The target is a polymerase beta nucleotidyltransferase domain-containing protein from Bacillota, possibly just one domain of it.

Target sequence: MCNVDNREQLLLMVKKIVTHAFAGQPVRIYLFGSWARGEERPSSDIDIAIDHNGCVARSVFANAREMLDEAPVPYRVDLVDLTTATPELVAKVRDEGILWQD

Starting binder, a nanobody numbered sequentially along its chain: QVQLQESGGGLVQAGGSLRLSCAASGRSVFIYNEGWFRQAPGKEREFVAAIDYLDDSTKYVDSVKGRFTISRDNSKNTVYLEMNSLKPEDTAVYYCGAITKYGARPDLPSAYKYWGQGTQVTVSS

This is the structural model for those sequences.
Amino acid sequence: MCNVDNREQLLLMVKKIVTHAFAGQPVRIYLFGSWARGEERPSSDIDIAIDHNGCVARSVFANAREMLDEAPVPYRVDLVDLTTATPELVAKVRDEGILWQD
Amino acid sequence: QVQLQESGGGLVQAGGSLRLSCAASGRSVFIYNEGWFRQAPGKEREFVAAIDYLDDSTKYVDSVKGRFTISRDNSKNTVYLEMNSLKPEDTAVYYCGAITKYGARPDLPSAYKYWGQGTQVTVSS
Repeated sequence: MCNVDNREQLLLMVKKIVTHAFAGQPVRIYLFGSWARGEERPSSDIDIAIDHNGCVARSVFANAREMLDEAPVPYRVDLVDLTTATPELVAKVRDEGILWQD
Repeated sequence: QVQLQESGGGLVQAGGSLRLSCAASGRSVFIYNEGWFRQAPGKEREFVAAIDYLDDSTKYVDSVKGRFTISRDNSKNTVYLEMNSLKPEDTAVYYCGAITKYGARPDLPSAYKYWGQGTQVTVSS
């Protein structure tokens, strides 16, 4: 299996998969962490935050994680539910998050 | 598991138009390509058109270029095949298929893990 290894194409693939998985759900989707800052290392997870008002079922998250696990992406994608995140993590997303879906 | 359902087939006069739809549902796997194939009686399934979900690039068999257009509505998980200037030789059962493995060739039937049940297109002279 050929992995996507161009940064722009890699993030586009992750964005397309996550956006597809949450289609029709009332969510905002952010890229955050080292990949958002342009400081990623070979070991860095791709951090994605999902902001919603508690209306999104756990099964939607499980489905999204399964899709990401099957993707040809050589990095772990960490899908964070902001409704259960610590206040520090929420603040981090607000400070540095790049909006992928409004 | 992906389920694909074609619709929009029918009987049309030569020179006419039809729009086929392929709705995808019921799965936890990402579709990288969706394609249309057709099969006339006594013939093998022939590639018609495909669309790549990442960059929206398209591919067509030469005999339909300029007449057929494949497009995608991401919000509805639906791919369309708009068929114009139809000819009697376009008569066939049209199948949509889905590729769920990155990098597979969209013009090969063996690349497609999932198929719809087909919709008949008949072009009369």

The target's site comprises helical stretches bearing L12, M13, K16, I17 and H20, and N63, E66, M67 and E70, with nearby loop residues including V4, G24 and P72. Nothing here is measured: structures and binding effects alike are computed. Swaps are always in the binder, and the residues they touch are the target's. Each variant is compared with the template, the best design so far.

Does F30->D + Y53->R bind less or more avidly than the template? F30 in CDR1 lies against K16, I17 and H20, while Y53 in CDR2 grazes K16.

Result: Far less avidly, by prediction, with no reliable binding position. Aspartate probably cannot replace a ring on this partly greasy surface, and arginine may repel K16.

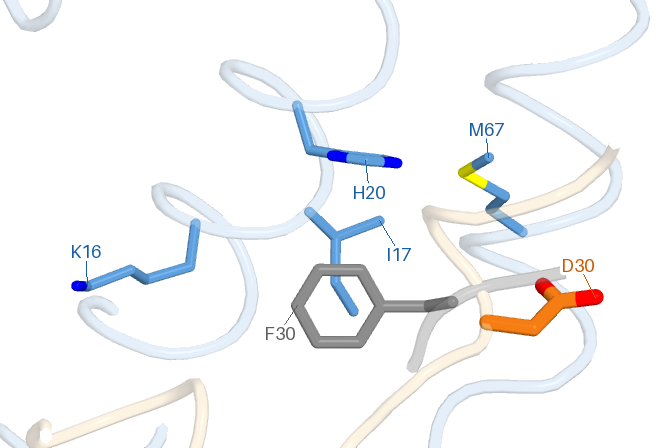
F30->D overlaid on the template's pose near K16, I17 and H20, with the old side chain gray, the new orange and target residues blue. The close-ups each come from a single predicted structure, whose polar contacts are dashed; the description keeps to bonds found in a majority of the models.

True or false: Y53->R + L54->S + Y102->F changes binding very little? Y53 grazes K16, L54 in CDR2 rests on M13 and K16, and Y102 in CDR3 meets M13 and P72.

Result: False; predicted binding deteriorates sharply, and the complex becomes uncertain. Serine's loss of hydrocarbon bulk is a plausible cause, though the other swaps may contribute.

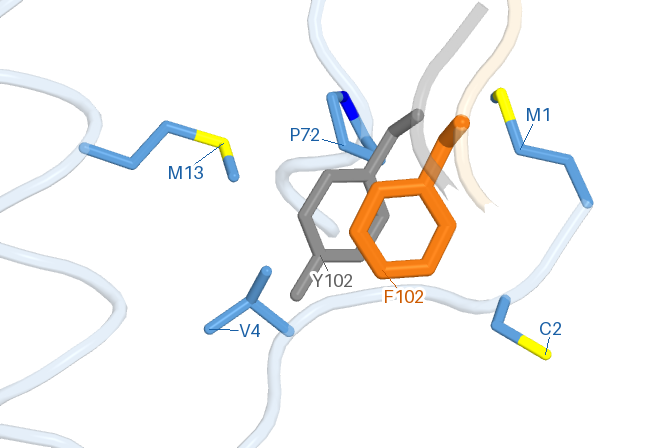
Y102->F overlaid on the template's pose near V4, M13 and P72.

What happens with V29->F + F30->T + L54->R? V29 in CDR1 brushes M67, F30 covers K16, I17 and H20, and L54 touches M13 and K16.

Result: Modelled binding gets much weaker, with no convincing pose. Two hydrophobic side chains turn polar, and one probably brings positive charge close to K16.

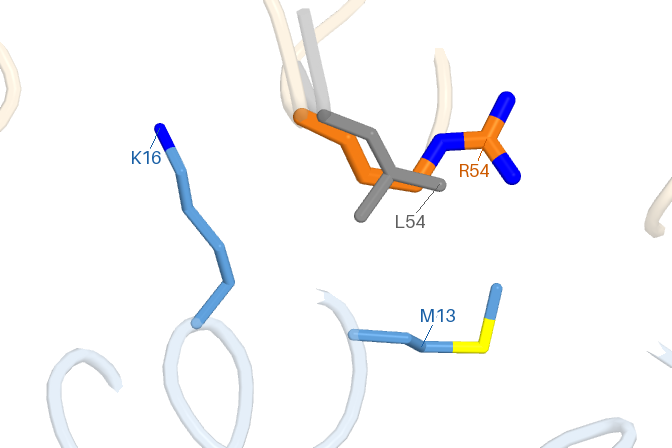
L54->R overlaid on the template's pose beside M13 and K16.

Is L54->A + Y102->L likely to gain or lose affinity? Both old residues touch M13, with L54 also reaching K16 and Y102 reaching P72.

Result: A large loss is predicted, and docking is unreliable. Both replacements are hydrophobic but smaller, suggesting that size and shape matter around M13.

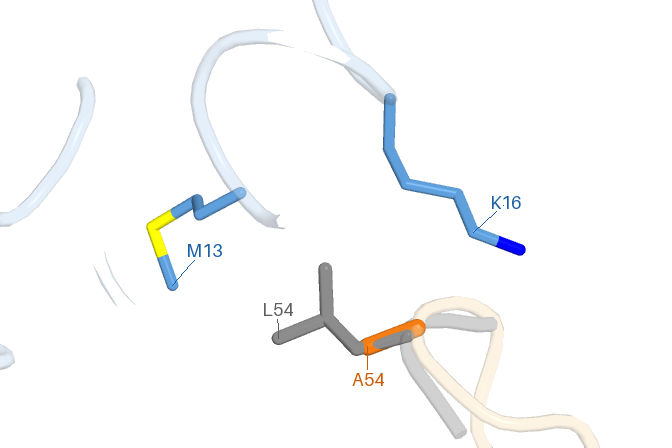
L54->A overlaid on the template's pose beside M13 and K16.

How would you characterise S28->G + L54->I? S28 in CDR1 skims N63 and M67, and L54 sits against M13 and K16.

Result: Favourable: predicted binding improves, and this becomes the template. G28's backbone hydrogen-bonds to N63, and I54 additionally reaches L12. Elsewhere, the binder's F30 meets M67, its D56 forms a salt bridge with K16, and its N74 hydrogen-bonds to H20. Glycine's flexibility and isoleucine's earlier branch point may together seat the loops more closely.

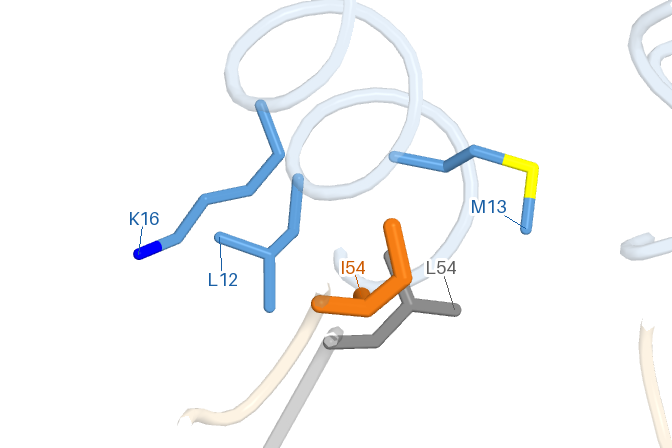
L54->I with L12, M13 and K16.

Does binding get worse or better with G28->S + D52->N + I54->L? G28 bonds to N63, D52 in CDR2 has no lasting contact, and I54 touches L12, M13 and K16.

Result: Worse, the prediction says. L54 adds a backbone hydrogen bond to K16 but misses L12, S28 loses the N63 bond, and N52 stays uninvolved. The gains at the binder's F30, D56 and N74 also vanish, probably because the earlier swaps are undone.

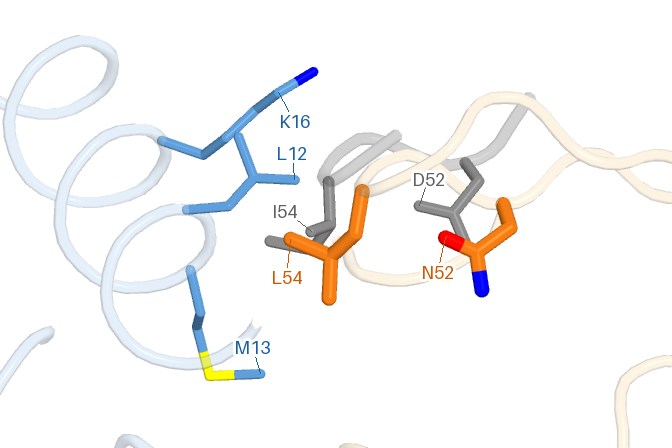
I54->L + D52->N with L12, M13 and K16.

Does G28->S + I54->T bind less or more avidly? G28 supplies a backbone bond to N63, and I54 spans L12, M13 and K16.

Result: Much less avidly in the model, with no dependable pose. Threonine branches like isoleucine but is shorter and polar, so branching alone seems insufficient.

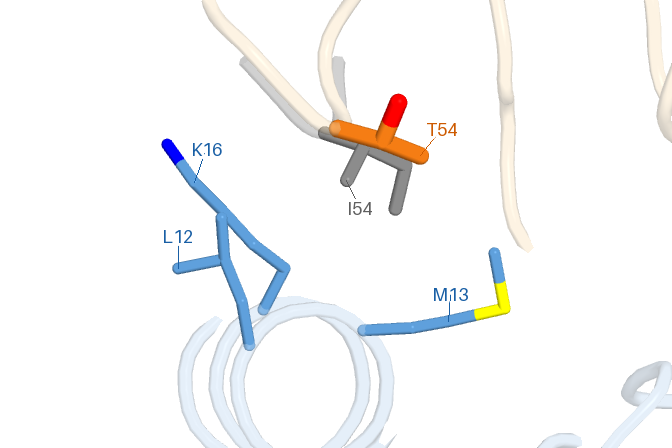
I54->T with L12, M13 and K16.

True or false: R27->L + I54->Q + Y102->M makes little difference? R27 in CDR1 lightly touches S59, A62, N63 and E66, I54 covers L12, M13 and K16, and Y102 now meets V4, M13 and P72.

Result: False; computed binding falls steeply, and placement is uncertain. A polar amide and a flexible methionine may cover the M13 patch poorly, though R27's loss could also matter.

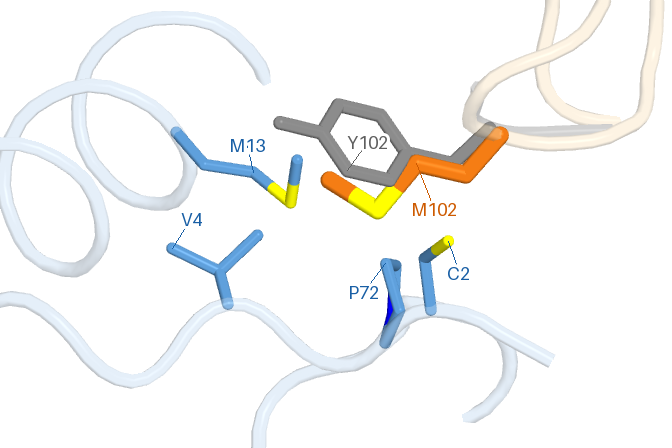
Y102->M overlaid on the template's pose near V4, M13 and P72.

What happens with Y53->D + Y102->H? Y53 only brushes K16, while Y102 lies against V4, M13 and P72.

Result: Predicted binding gets weaker. D53 still only brushes K16, forming no salt bridge. H102 keeps M13 and P72 but misses V4, and the binder's N74 loses its H20 bond. The smaller, more polar ring probably covers this hydrophobic patch less well.

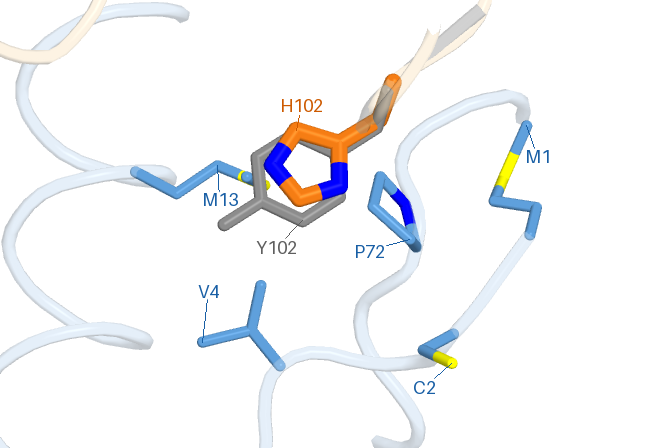
Y102->H with V4, M13 and P72.

Is I31->P + Y53->Q + K101->S likely to gain or lose affinity? I31 in CDR1 and K101 in CDR3 make no persistent contact, and Y53 grazes K16.

Result: A gain is predicted, and all three swaps enter the template. P31 rests against H20, while Q53 grazes K16 and S101 stays clear. The binder's framework residue N77 now leans on H20 and hydrogen-bonds to its side chain and backbone, although the F30 contact with M67 and the N74 bond to H20 go. Proline may stiffen CDR1 usefully, but its share cannot be separated.

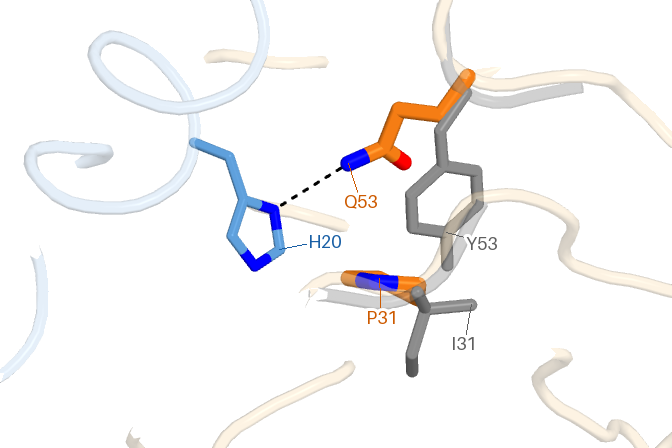
Y53->Q + I31->P with H20.

How would you characterise G28->S + Q53->E + I54->L? G28 bonds to N63, Q53 skims K16, and I54 contacts L12, M13 and K16.

Result: Unfavourable: modelled binding suffers. S28 keeps the backbone bond, and E53 merely skims K16 and H20. L54 misses L12, and the binder's N77 loses its close fit against H20 and its bond to that backbone, which may explain the decline.

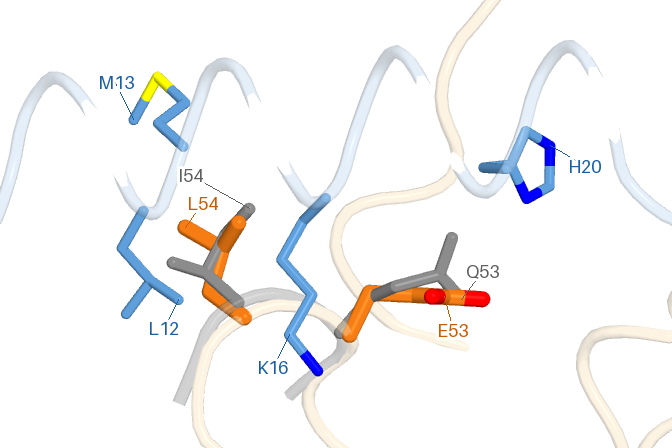
I54->L + Q53->E with L12, M13, K16 and H20.

Does binding get worse or better with G28->S + I54->L alone? G28 holds N63 through its backbone, and I54 meets L12, M13 and K16.

Result: Worse, by prediction. S28 keeps the N63 bond and even nestles against E66 and hydrogen-bonds to it, while L54 again misses L12. Extra polar contact apparently fails to compensate, and the glycine and isoleucine pair is favoured even without accompanying swaps.

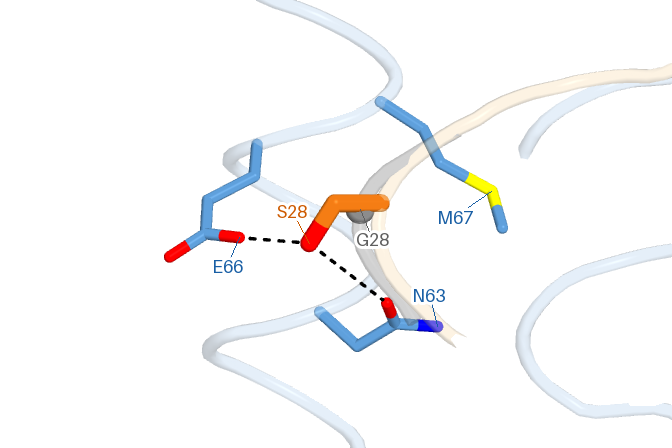
G28->S with N63, E66 and M67.

Does G28->T + Y32->F + I54->L bind less or more avidly? G28 bonds to N63, Y32 in CDR1 touches M13, and I54 covers L12, M13 and K16.

Result: Far less avidly, as computed. T28 only grazes N63, E66 and M67, F32 contacts P72 instead of M13, and L54 misses L12. Threonine's branch may obstruct the backbone's approach to N63, and tyrosine's hydroxyl may help position the ring.

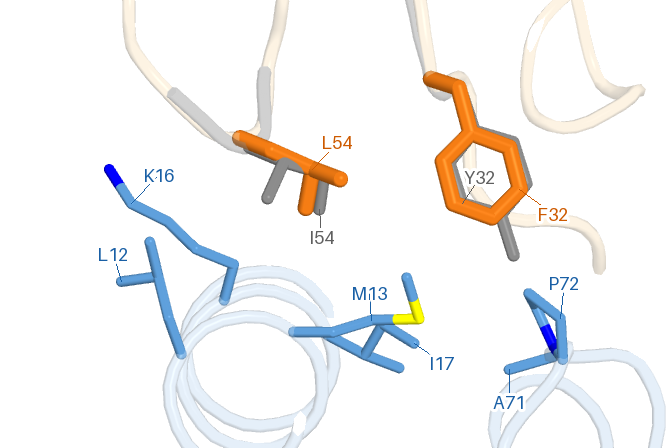
I54->L + Y32->F with L12, M13, K16 and P72.

True or false: P31->I + Y32->D changes binding very little? P31 lies against H20, and Y32 against M13.

Result: False; predicted binding deteriorates greatly, leaving no trustworthy pose. Earlier templates dock with I31, so suspicion falls more on putting a charged aspartate beside methionine.

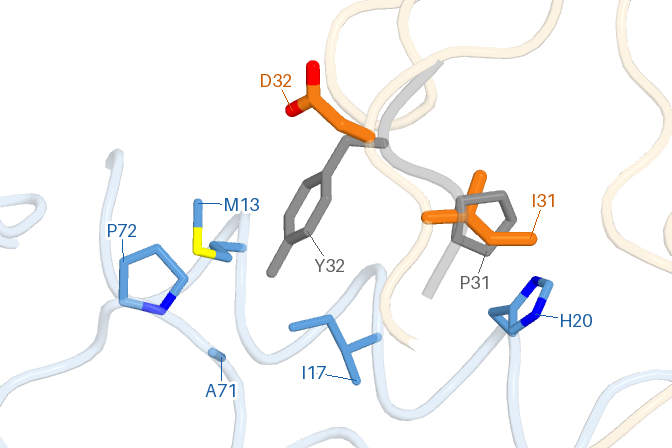
Y32->D + P31->I overlaid on the template's pose near M13, H20 and P72.

What happens with G28->D + Y102->N? G28 bonds to N63, and in this template Y102 touches M13 and P72.

Result: Modelled binding gets much weaker, and the binder shifts. D28 merely brushes N63 and M67, and N102 keeps only P72. The binder's D56 salt bridge to K16 and N77 hydrogen bonds to H20 disappear. Loosening two separate footholds probably unsettles the whole interface.

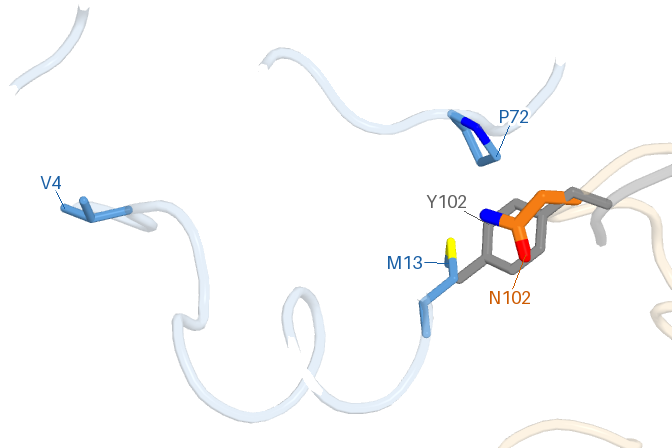
Y102->N with V4, M13 and P72.

Is F30->Y + I54->L likely to gain or lose affinity? F30 lies across K16, I17 and H20, and I54 across L12, M13 and K16.

Result: A loss is predicted. Y30 preserves phenylalanine's contacts, whereas L54 misses L12. Leucine could account for the decline, leaving the added hydroxyl's effect unclear.

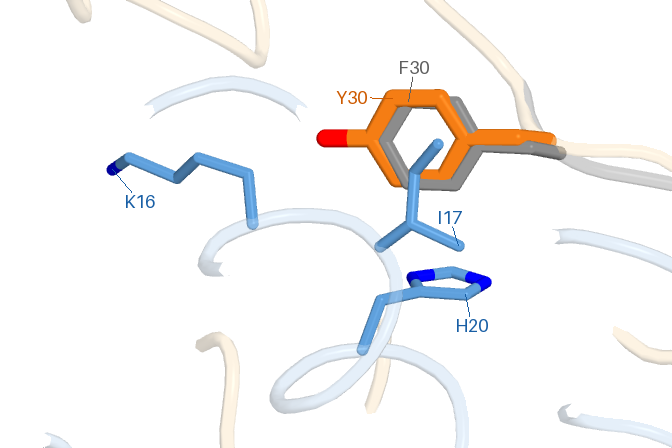
F30->Y with K16, I17 and H20.

How would you characterise R27->L + V29->F? R27 now rests against N63, and V29 grazes M67.

Result: Very unfavourable in the prediction, with no settled pose. These modest contacts do not explain so large a drop. Phenylalanine may crowd CDR1, or leucine may suit the polar surroundings poorly.

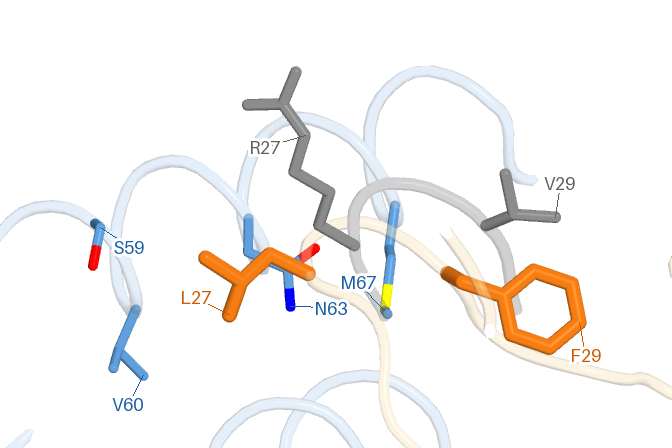
R27->L + V29->F overlaid on the template's pose near S59, N63 and M67.

Does binding get worse or better with G28->A + F30->V? G28 bonds to N63, and F30 covers K16, I17 and H20.

Result: Much worse, as modelled, with no credible placement. Valine is hydrophobic but probably too small to span this surface, and alanine may also restrict the loop.

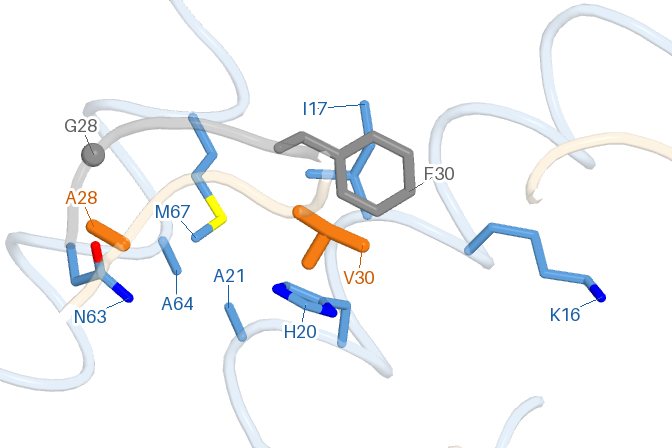
F30->V + G28->A overlaid on the template's pose near K16, I17, H20 and N63.

Does G26->A + L108->S bind less or more avidly? G26 in CDR1 brushes N63, and L108 in CDR3 has no sustained contact.

Result: More avidly, by prediction, so both swaps are kept. A26's backbone hydrogen-bonds to N63, while S108 stays off the target. Alanine may steady the loop in a suitable shape, though an indirect effect of serine remains possible.

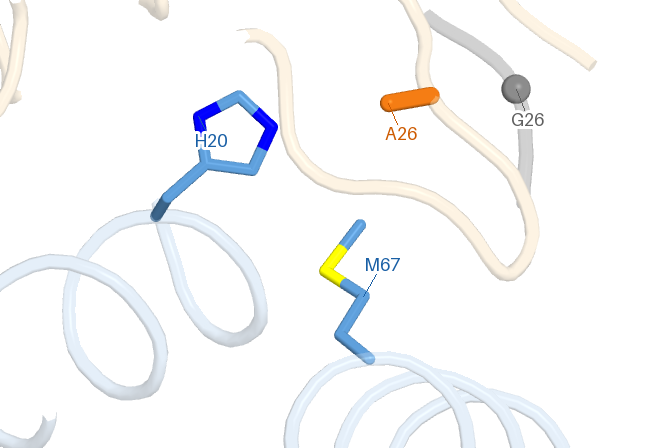
G26->A with H20 and M67.

That variant is the overall best, with a confidently modelled interface and far better predicted binding than the start. It carries G26->A + S28->G + I31->P + Y53->Q + L54->I + K101->S + L108->S.

Final sequence: QVQLQESGGGLVQAGGSLRLSCAASARGVFPYNEGWFRQAPGKEREFVAAIDQIDDSTKYVDSVKGRFTISRDNSKNTVYLEMNSLKPEDTAVYYCGAITSYGARPDSPSAYKYWGQGTQVTVSS

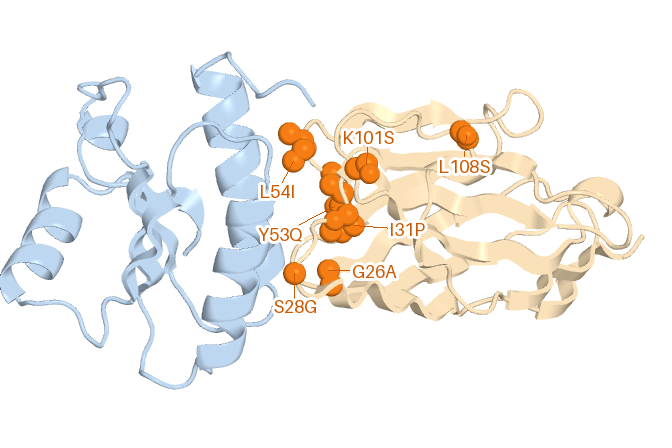
The final complex, with the target pale blue, the binder pale orange and side chains that differ from the start as orange spheres.

For this target, the predictions favour a hydrophobic centre with polar links around it. On the binder, they favour an aromatic ring at 30 over K16, I17 and H20, isoleucine at 54 against L12, M13 and K16, and tyrosines at 32 and 102 on M13, the latter also reaching V4 and P72.

Around that centre, small A26 and G28 offer their backbones to N63, P31 rests on H20, and acidic D56 pairs with K16. The framework contributes too: N77's amide hydrogen-bonds to H20, and S75 makes a backbone bond with the target's G24.

The predictions disfavour smaller or more polar replacements at 30, 32, 54 and 102, particularly small or charged ones. Variants with a charge at 53, a side chain at 28, leucine at 27 or phenylalanine at 29 also fare worse. Since every variant combines swaps, these individual preferences remain inferences.